# Fitting a nanobody to a bacterial avidin

A glutamate on a loop of our target, an avidin from Alphaproteobacteria, sits ringed by side chains of the starting nanobody. Every structure and binding outcome we discuss is computed rather than measured.

The target: MKKFLACALFLGAAFVTPAQAQTVRAGTYNVEGTNLDGSAYKGTAKISLTSETTCAIEWKTGSSTSSGICMLYGDSFAAGYVLGKAVGLVVYKVNDDGSLEGAWTISGKDGSGTENLTPQ

The starting nanobody: QVQLQESGGGLVQPGGSLRLSCAASGTILSESTNGWYRQAPGKERELVASITSSGMKMYAESVEGRFTISRDNVKNTLYLQMNSLKPEDTAMYYCRDLKTESWGQGTQVTVSS

Predicted complex (target, then binder):
């Protein structure tokens, strides 16, 4: 088939695909994060839709579990969670491949950790 | 007066595809979050997919990878591309505009051999 012989110049250009809108997918994610002290943690998280803009999220990291609610508004995706008596917040950047890059904080402590979610 | 009109439903074999449309008047869809819901007989209405004003999307786990929500802001129309359809996708499909809390009348999707 004829076409690719003439496309040598064509293949020299960067291939630009149409932009995909960022998507927050329901389902299970692998978790990789860092604690406030810099130590690493791993686990899973599950996101379940509850409305057009809200969801429930549950983390299992080590022997710990925590749960929260999440919200998508405009281009922002954030979750609030409860761990014992502490209240926490995480904000995620939604990547084109469906991964979520997050930073979190928790009441009673200074600073922030990181948390990345990768769809299973 | 806000009106949402769904179309594109029908009878399709398992593995087939359909594209649903929801044309809106009396509101601008891109100024709000919009969603597709479905309701099968004897079941509660459930969210299928949503798209925010900025174009960020969410999908129910049951349709992930098979359905795609999109919006044409020029035509003021919301779409649902449904691929790899299964019998359990059989339902009445409704669009919703969150700002106006409006629903369409629905379009029937039936997946059967």
């Amino acid at each position: 088939m004829k076409k690719f012989l003439a496309c040598a110049l064509f293949l020299g250009a960067a291939f630009v695909t149409p932009a995909q809108a960022q998507t927050v997918r329901a389902g299970t994610y692998n978790v990789e994060g860092t604690n406030l002290d810099g130590s690493a943690y791993k686990g899973t998280a599950k996101i379940s839709l509850t409305s057009e803009t809200t969801c429930a999220i549950e983390w299992k990291t080590g022997s710990s579990t925590s749960s929260g609610i999440c919200m998508l508004y405009g281009d922002s995706f954030a979750a609030g969670y409860v761990l014992g008596k502490a209240v926490g917040l995480v904000v995620y950047k939604v990547n084109d491949d469906g991964s979520l890059e997050g930073a979190w904080t928790i009441s009673g402590k200074d600073g922030s950790g990181t948390e990345n979610l990768t769809p299973q | 007066q806000v009106q949402l009109q769904e179309s594109g439903g029908g009878l399709v074999q398992p593995g087939g595809s359909l594209r649903l449309s929801c044309a809106a008047s009396g509101t601008i869809l891109s100024e709000s979050t919009n969603g597709w819901y479905r309701q099968a007989p004897g079941k509660e209405r459930e969210l299928v997919a949503s798209i925010t004003s900025s174009g960020m999307k969410m999908y129910a786990e049951s349709v992930e990878g098979r359905f795609t929500i999109s919006r044409d802001n020029v035509k003021n129309t919301l779409y649902l591309q449904m691929n790899s359809l299964k019998p359990e996708d059989t339902a009445m499909y409704y669009c919703r505009d969150l700002k106006t809390e409006s629903w369409g009348q629905g379009t029937q999707v039936t997946v059967s051999s």

Numbering runs sequentially along each chain, without an antibody scheme. That glutamate is target E52, and around it are binder T33, Y37, L47, S50 and R96. The binder's CDR2 pairs backbone to backbone with target Q22, V24 and A26, and also reaches the target loop at G74 and D75. Each mutant makes one change to the template, our best design so far.

## CDR2 and the surface beneath it

Is the mutant with S to G at position 54 predicted to bind more strongly?

Result: No, it appears comparable, and the template stays. This CDR2 serine hydrogen-bonds to the backbone of target G74 and D75, which glycine only grazes. Binder M56 gains a contact with target S76, so the lost bonds may be offset, or simply worth little.

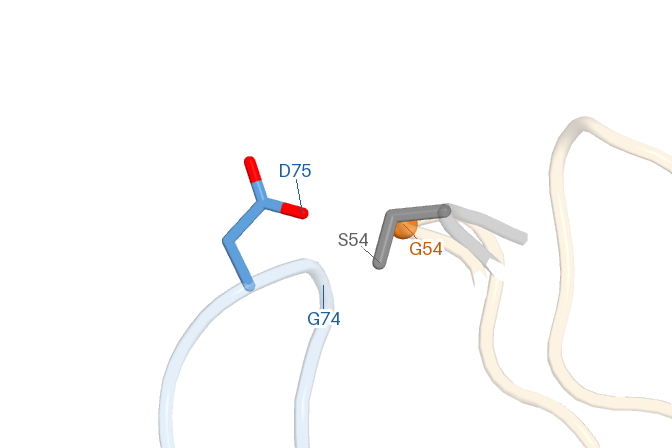
S to G at position 54 beside target G74 and D75, with the old side chain gray, the new residue orange and the target blue. Only one of the repeated predictions is pictured each time, with dashes for its possible hydrogen bonds; the text counts only contacts that most of the models share.

Is S to N at position 53 better, worse or the same for binding?

Result: The same, by prediction, so serine stays. Both residues merely brush target G74, which suggests that this CDR2 position has little part in the interface.

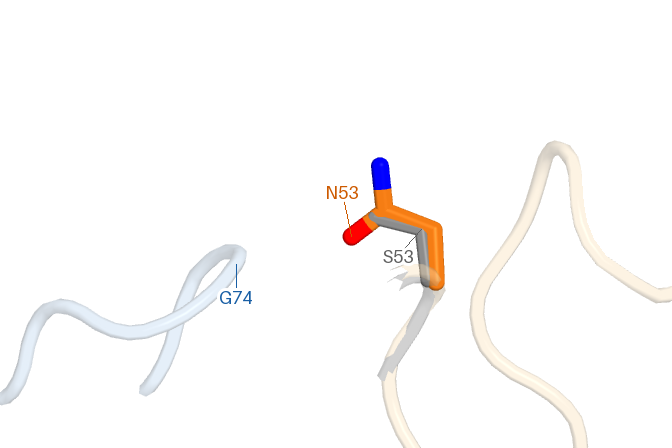
S to N at position 53, near target G74.

Does the mutant with M to Y at position 58 bind more tightly than the template?

Result: No, it is predicted to bind less tightly, and we keep methionine. From CDR2, M58 rests on a largely nonpolar patch of target V24, L49, T53 and L72. The mutant cannot be placed reliably, so we can only infer that a rigid ring fits poorly where a flexible chain settles in.

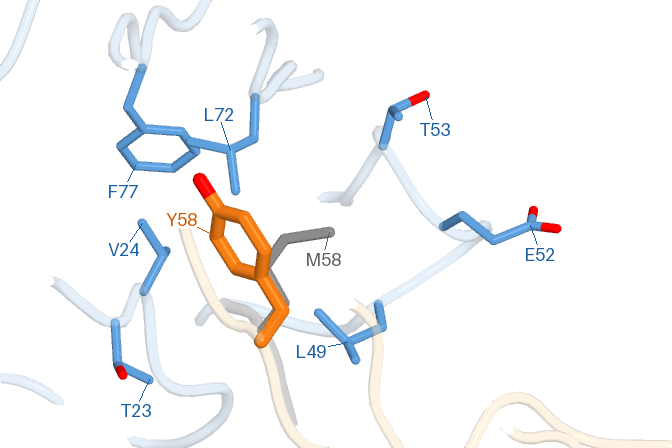
M to Y at position 58, laid onto the template's pose among target residues including V24, L49, T53 and L72.

## CDR3 and CDR1 around the glutamate

Does binding survive R to N at position 96 intact?

Result: Yes, predicted binding is about level, and the template keeps arginine. R96, in CDR3, forms a salt bridge with target E52, whereas asparagine hardly reaches it. Perhaps the attraction only just repays the cost of drawing two charges out of water.

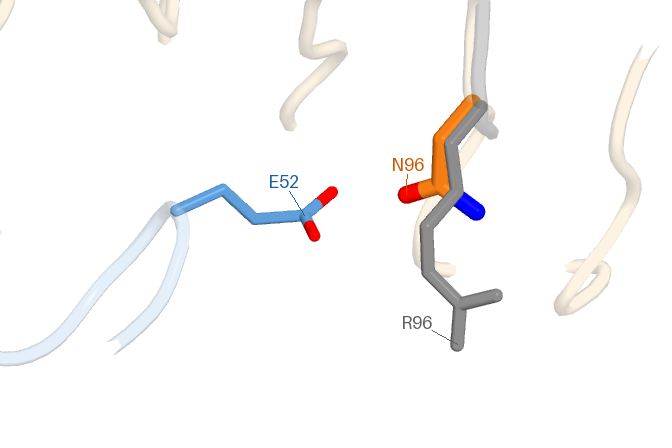
R to N at position 96, opposite target E52.

Does E to L at position 31 damage binding?

Result: It doesn't; modelled binding is stable, and the template is unchanged. Neither residue at this CDR1 position keeps a lasting contact with the target, which probably explains why trading a charge for a hydrocarbon matters so little.

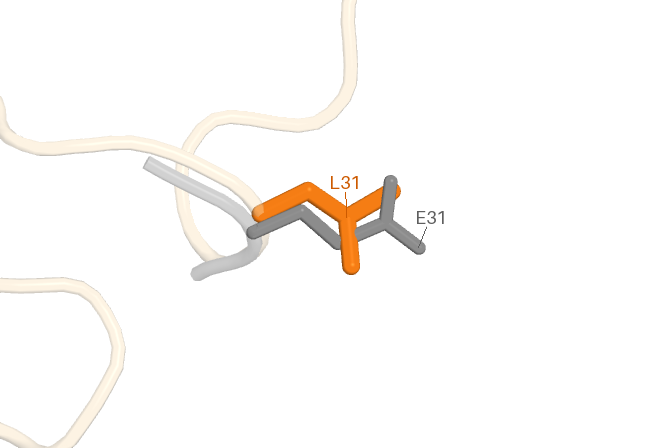
E to L at position 31, with no target residue near enough to draw.

Is G to P at position 35 worth making?

Result: Probably not; binding is predicted to fall, so glycine stays. G35, in CDR1, only skims target E52, and the mutant has no dependable pose to inspect. Proline restricts the backbone and removes an amide hydrogen, so it may distort the binder beneath the glutamate.

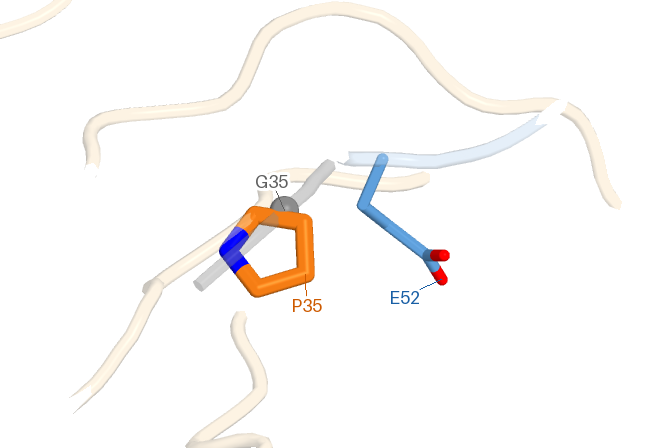
G to P at position 35, next to target E52.

## The paired backbones

Is the mutant with Y to S at position 59 predicted to bind more strongly?

Result: Yes, it appears to bind far more strongly, and it becomes the template. The CDR2 tyrosine leans on target T23 and shares a backbone hydrogen bond with A26. Serine gives up the T23 contact but bonds through its backbone to both V24 and A26.

Elsewhere, binder M58 reaches target C55, while binder T52 loses its hold on target G74 and binder S54 its bond to target D75. A smaller side chain plausibly lets the backbones pair more fully, outweighing those losses.

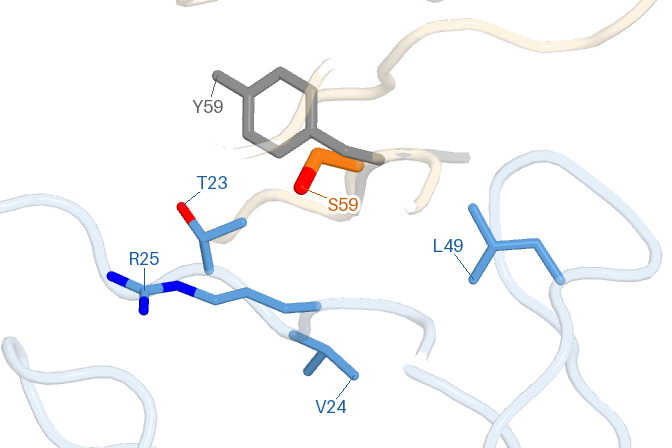
Y to S at position 59, with target T23, V24, R25 and L49.

Is K to Q at position 57 better, worse or the same as this template?

Result: Better, in the prediction, and we carry it forward. Both CDR2 residues lie against target A21 and T23 and make backbone bonds with Q22 and V24, so the contacts don't explain the gain. Shedding a positive charge near a target strand bearing R25 is one possibility.

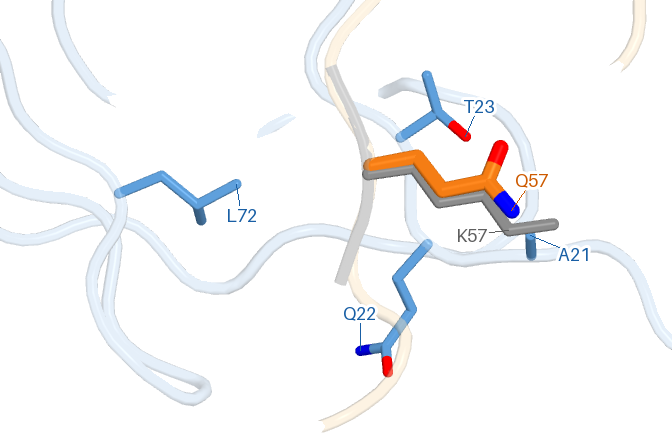
K to Q at position 57, with target A21, Q22, T23 and L72.

Does M to R at position 58 make the nanobody bind more tightly?

Result: No, it is expected to bind far less tightly, and methionine stays. M58 now touches target V24, L49, T53, C55 and L72, while the mutant yields no trustworthy arrangement. Burying a long, charged side chain on that mostly greasy surface is probably costly.

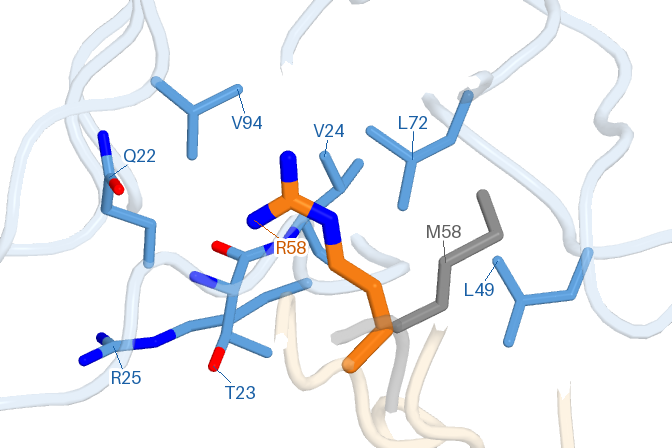
R in place of M at position 58, overlaid on the template's pose near target V24, L49, L72 and V94.

Does binding come through Q to T at position 57 intact?

Result: Yes, intact as modelled, though without a gain, so glutamine remains. Threonine keeps the backbone bonds and trades packing against target A21 and T23 for a hydrogen bond to T23. Binder T52 regains target G74, and binder M58 exchanges target V24 and C55 for E52. Two neutral residues performing alike fits our suspicion about lysine's charge.

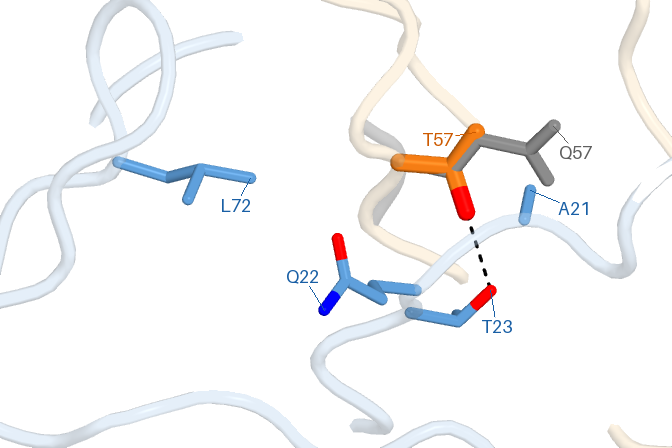
Q to T at position 57, alongside target A21, Q22, T23 and L72.

## CDR2 against the target's loops

Does S to R at position 50 harm binding?

Result: It does; predicted binding suffers badly, and we keep serine. This small CDR2 residue sits against target E52 and hydrogen-bonds to its backbone. Arginine might seem a natural partner for glutamate, but the mutant finds no convincing position on the target. Most likely there is too little room.

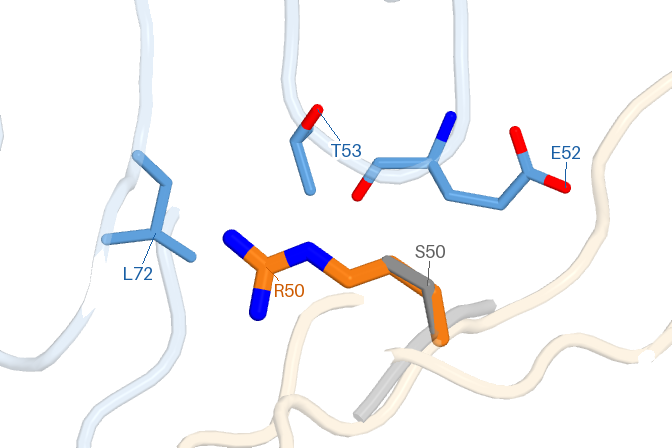
S to R at position 50, superimposed on the template's pose by target E52, T53 and L72.

What about S to A at position 54: is it worth it?

Result: Probably, yes. A gain in binding is predicted, and alanine joins the template. Serine's remaining hydrogen bond, to the backbone of target G74, gives way to packing against G74 and D75. Binder Y37 and T52 gain bonds to the backbone of target E52 and G74 respectively, though binder M58 loses target V24 and C55. Packing on this loop may count for more than a hydroxyl; glycine, on the earlier template, offers neither.

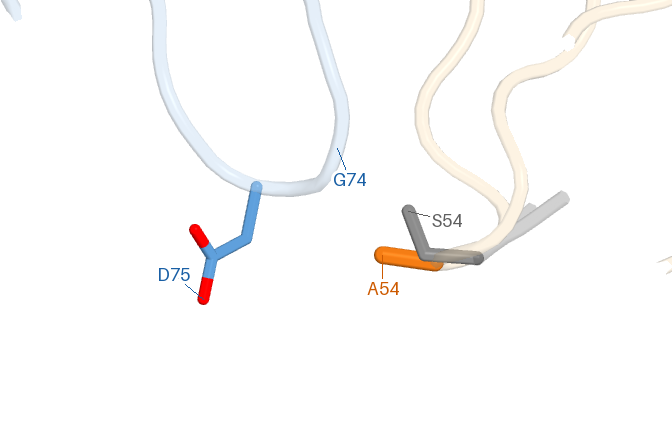
S to A at position 54, facing target G74 and D75.

On this template, is M to Y at position 58 predicted to strengthen binding?

Result: No, binding appears far weaker, and methionine stays again. Its contacts here are target L49, E52, T53 and L72, and the tyrosine mutant once more lacks a reliable pose. Losses on two templates suggest that the difficulty lies with the ring at this site.

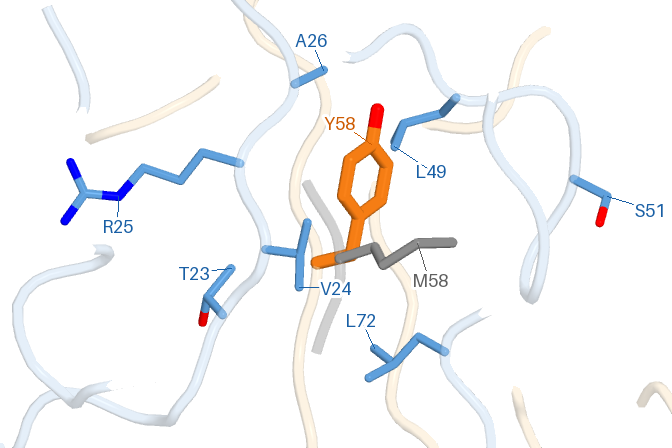
M to Y at position 58, laid onto the current template's pose near target V24, L49, S51 and L72.

## Around target E52 and T53

Does L to H at position 98 leave binding better, worse or the same?

Result: Better, as computed, and this mutant becomes the template. Leucine, in CDR3, simply rests against target E52. Histidine keeps that contact, hydrogen-bonds to E52 and also touches T53, while binder Y37 stops packing against the glutamate. A hydrogen-bond donor plausibly suits a carboxylate better than a hydrocarbon does.

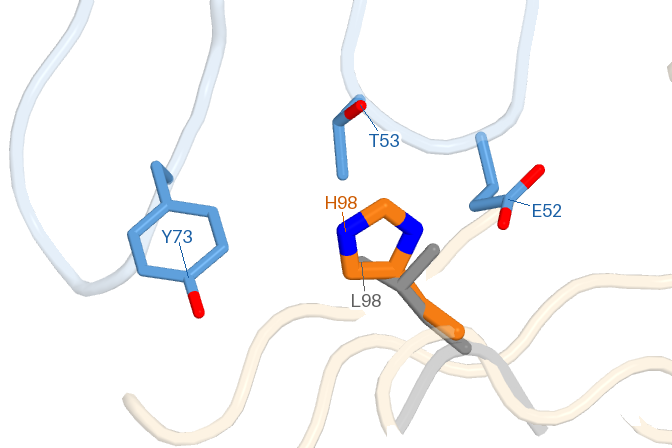
L to H at position 98, with target E52, T53 and Y73.

Does the mutant with T to L at position 33 bind more tightly?

Result: No, far less tightly by prediction, so threonine stays. Both CDR1 residues contact target E52 and T53, but the surroundings shift. Binder Y37 trades its bond to the E52 backbone for packing, and binder L47 and T52 lose packing on target L49 and G74. Binder Q57 gains a bond to target T23, and binder M58 regains target V24. These mixed shifts don't clearly explain so large a loss; leucine may crowd the glutamate's loop.

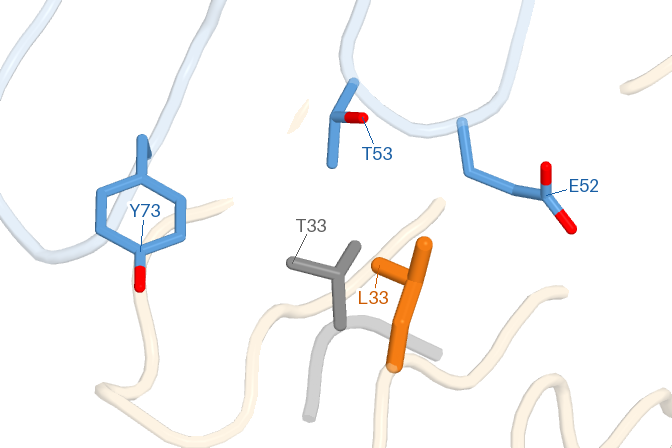
T to L at position 33, beside target E52, T53 and Y73.

## The strand and turn of CDR2

Does binding survive S to Y at position 59 intact?

Result: No, it is predicted to weaken, and serine stays. The restored tyrosine touches target T23 but loses serine's backbone bonds to V24 and A26, and binder M58 slips off target E52. This reversal supports the idea that the ring hinders backbone pairing.

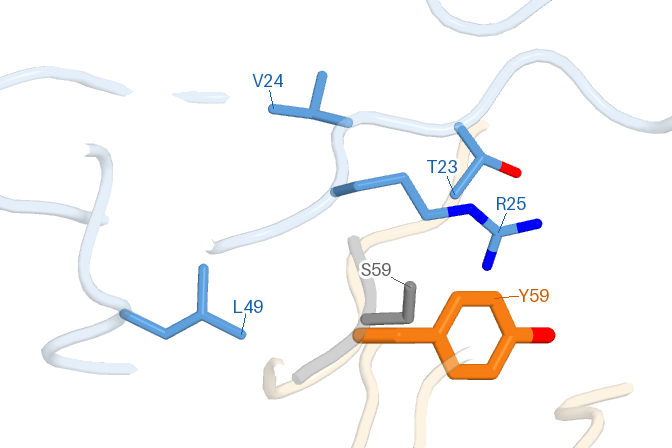
S to Y at position 59, near target T23, V24, R25 and L49.

Does A to Q at position 54 damage binding?

Result: It doesn't; expected binding holds steady, and we keep alanine. Glutamine lies against target G74 and D75 just as alanine does, so its extra length seems to be tolerated without adding anything.

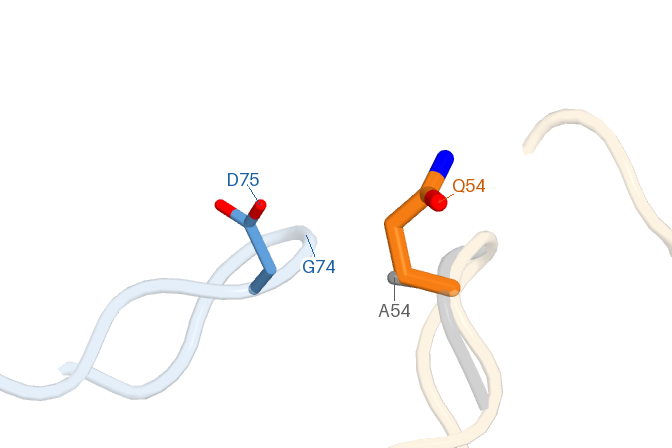
A to Q at position 54, against target G74 and D75.

## The whole interface

The best design carries Y to S at position 59, K to Q at position 57, S to A at position 54 and L to H at position 98. It is predicted to bind far better than the start, with a confidently modelled interface.

Its sequence: QVQLQESGGGLVQPGGSLRLSCAASGTILSESTNGWYRQAPGKERELVASITSAGMQMSAESVEGRFTISRDNVKNTLYLQMNSLKPEDTAMYYCRDHKTESWGQGTQVTVSS

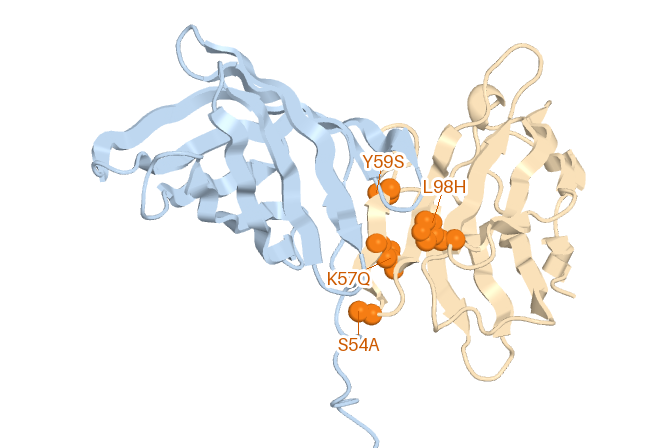
The final complex, with the target pale blue, the binder pale orange and the side chains that differ from the start as orange spheres.

So what does this target want? Along target Q22 to A26, the predictions favor backbone pairing, with a small serine at binder position 59 and a neutral glutamine or threonine at 57. Between them, they favor flexible, nonpolar methionine at 58, resting on target L49 and L72. At binder position 54, alanine or glutamine supplies packing against target G74 and D75.

Around target E52, they favor compact binder residues, T33, G35 and S50, together with a hydrogen-bonding histidine at 98. Binder Y37 also bonds to the glutamate, though no mutant tests it. The salt bridge from binder R96 appears dispensable, and positions 31 and 53 are indifferent to the changes tried.

The predictions steer us away from tyrosine or arginine at binder position 58, tyrosine at 59, arginine at 50, leucine at 33 and proline at 35. Where the chains come close, they favor leaving room for the target's glutamate and for the backbones to meet.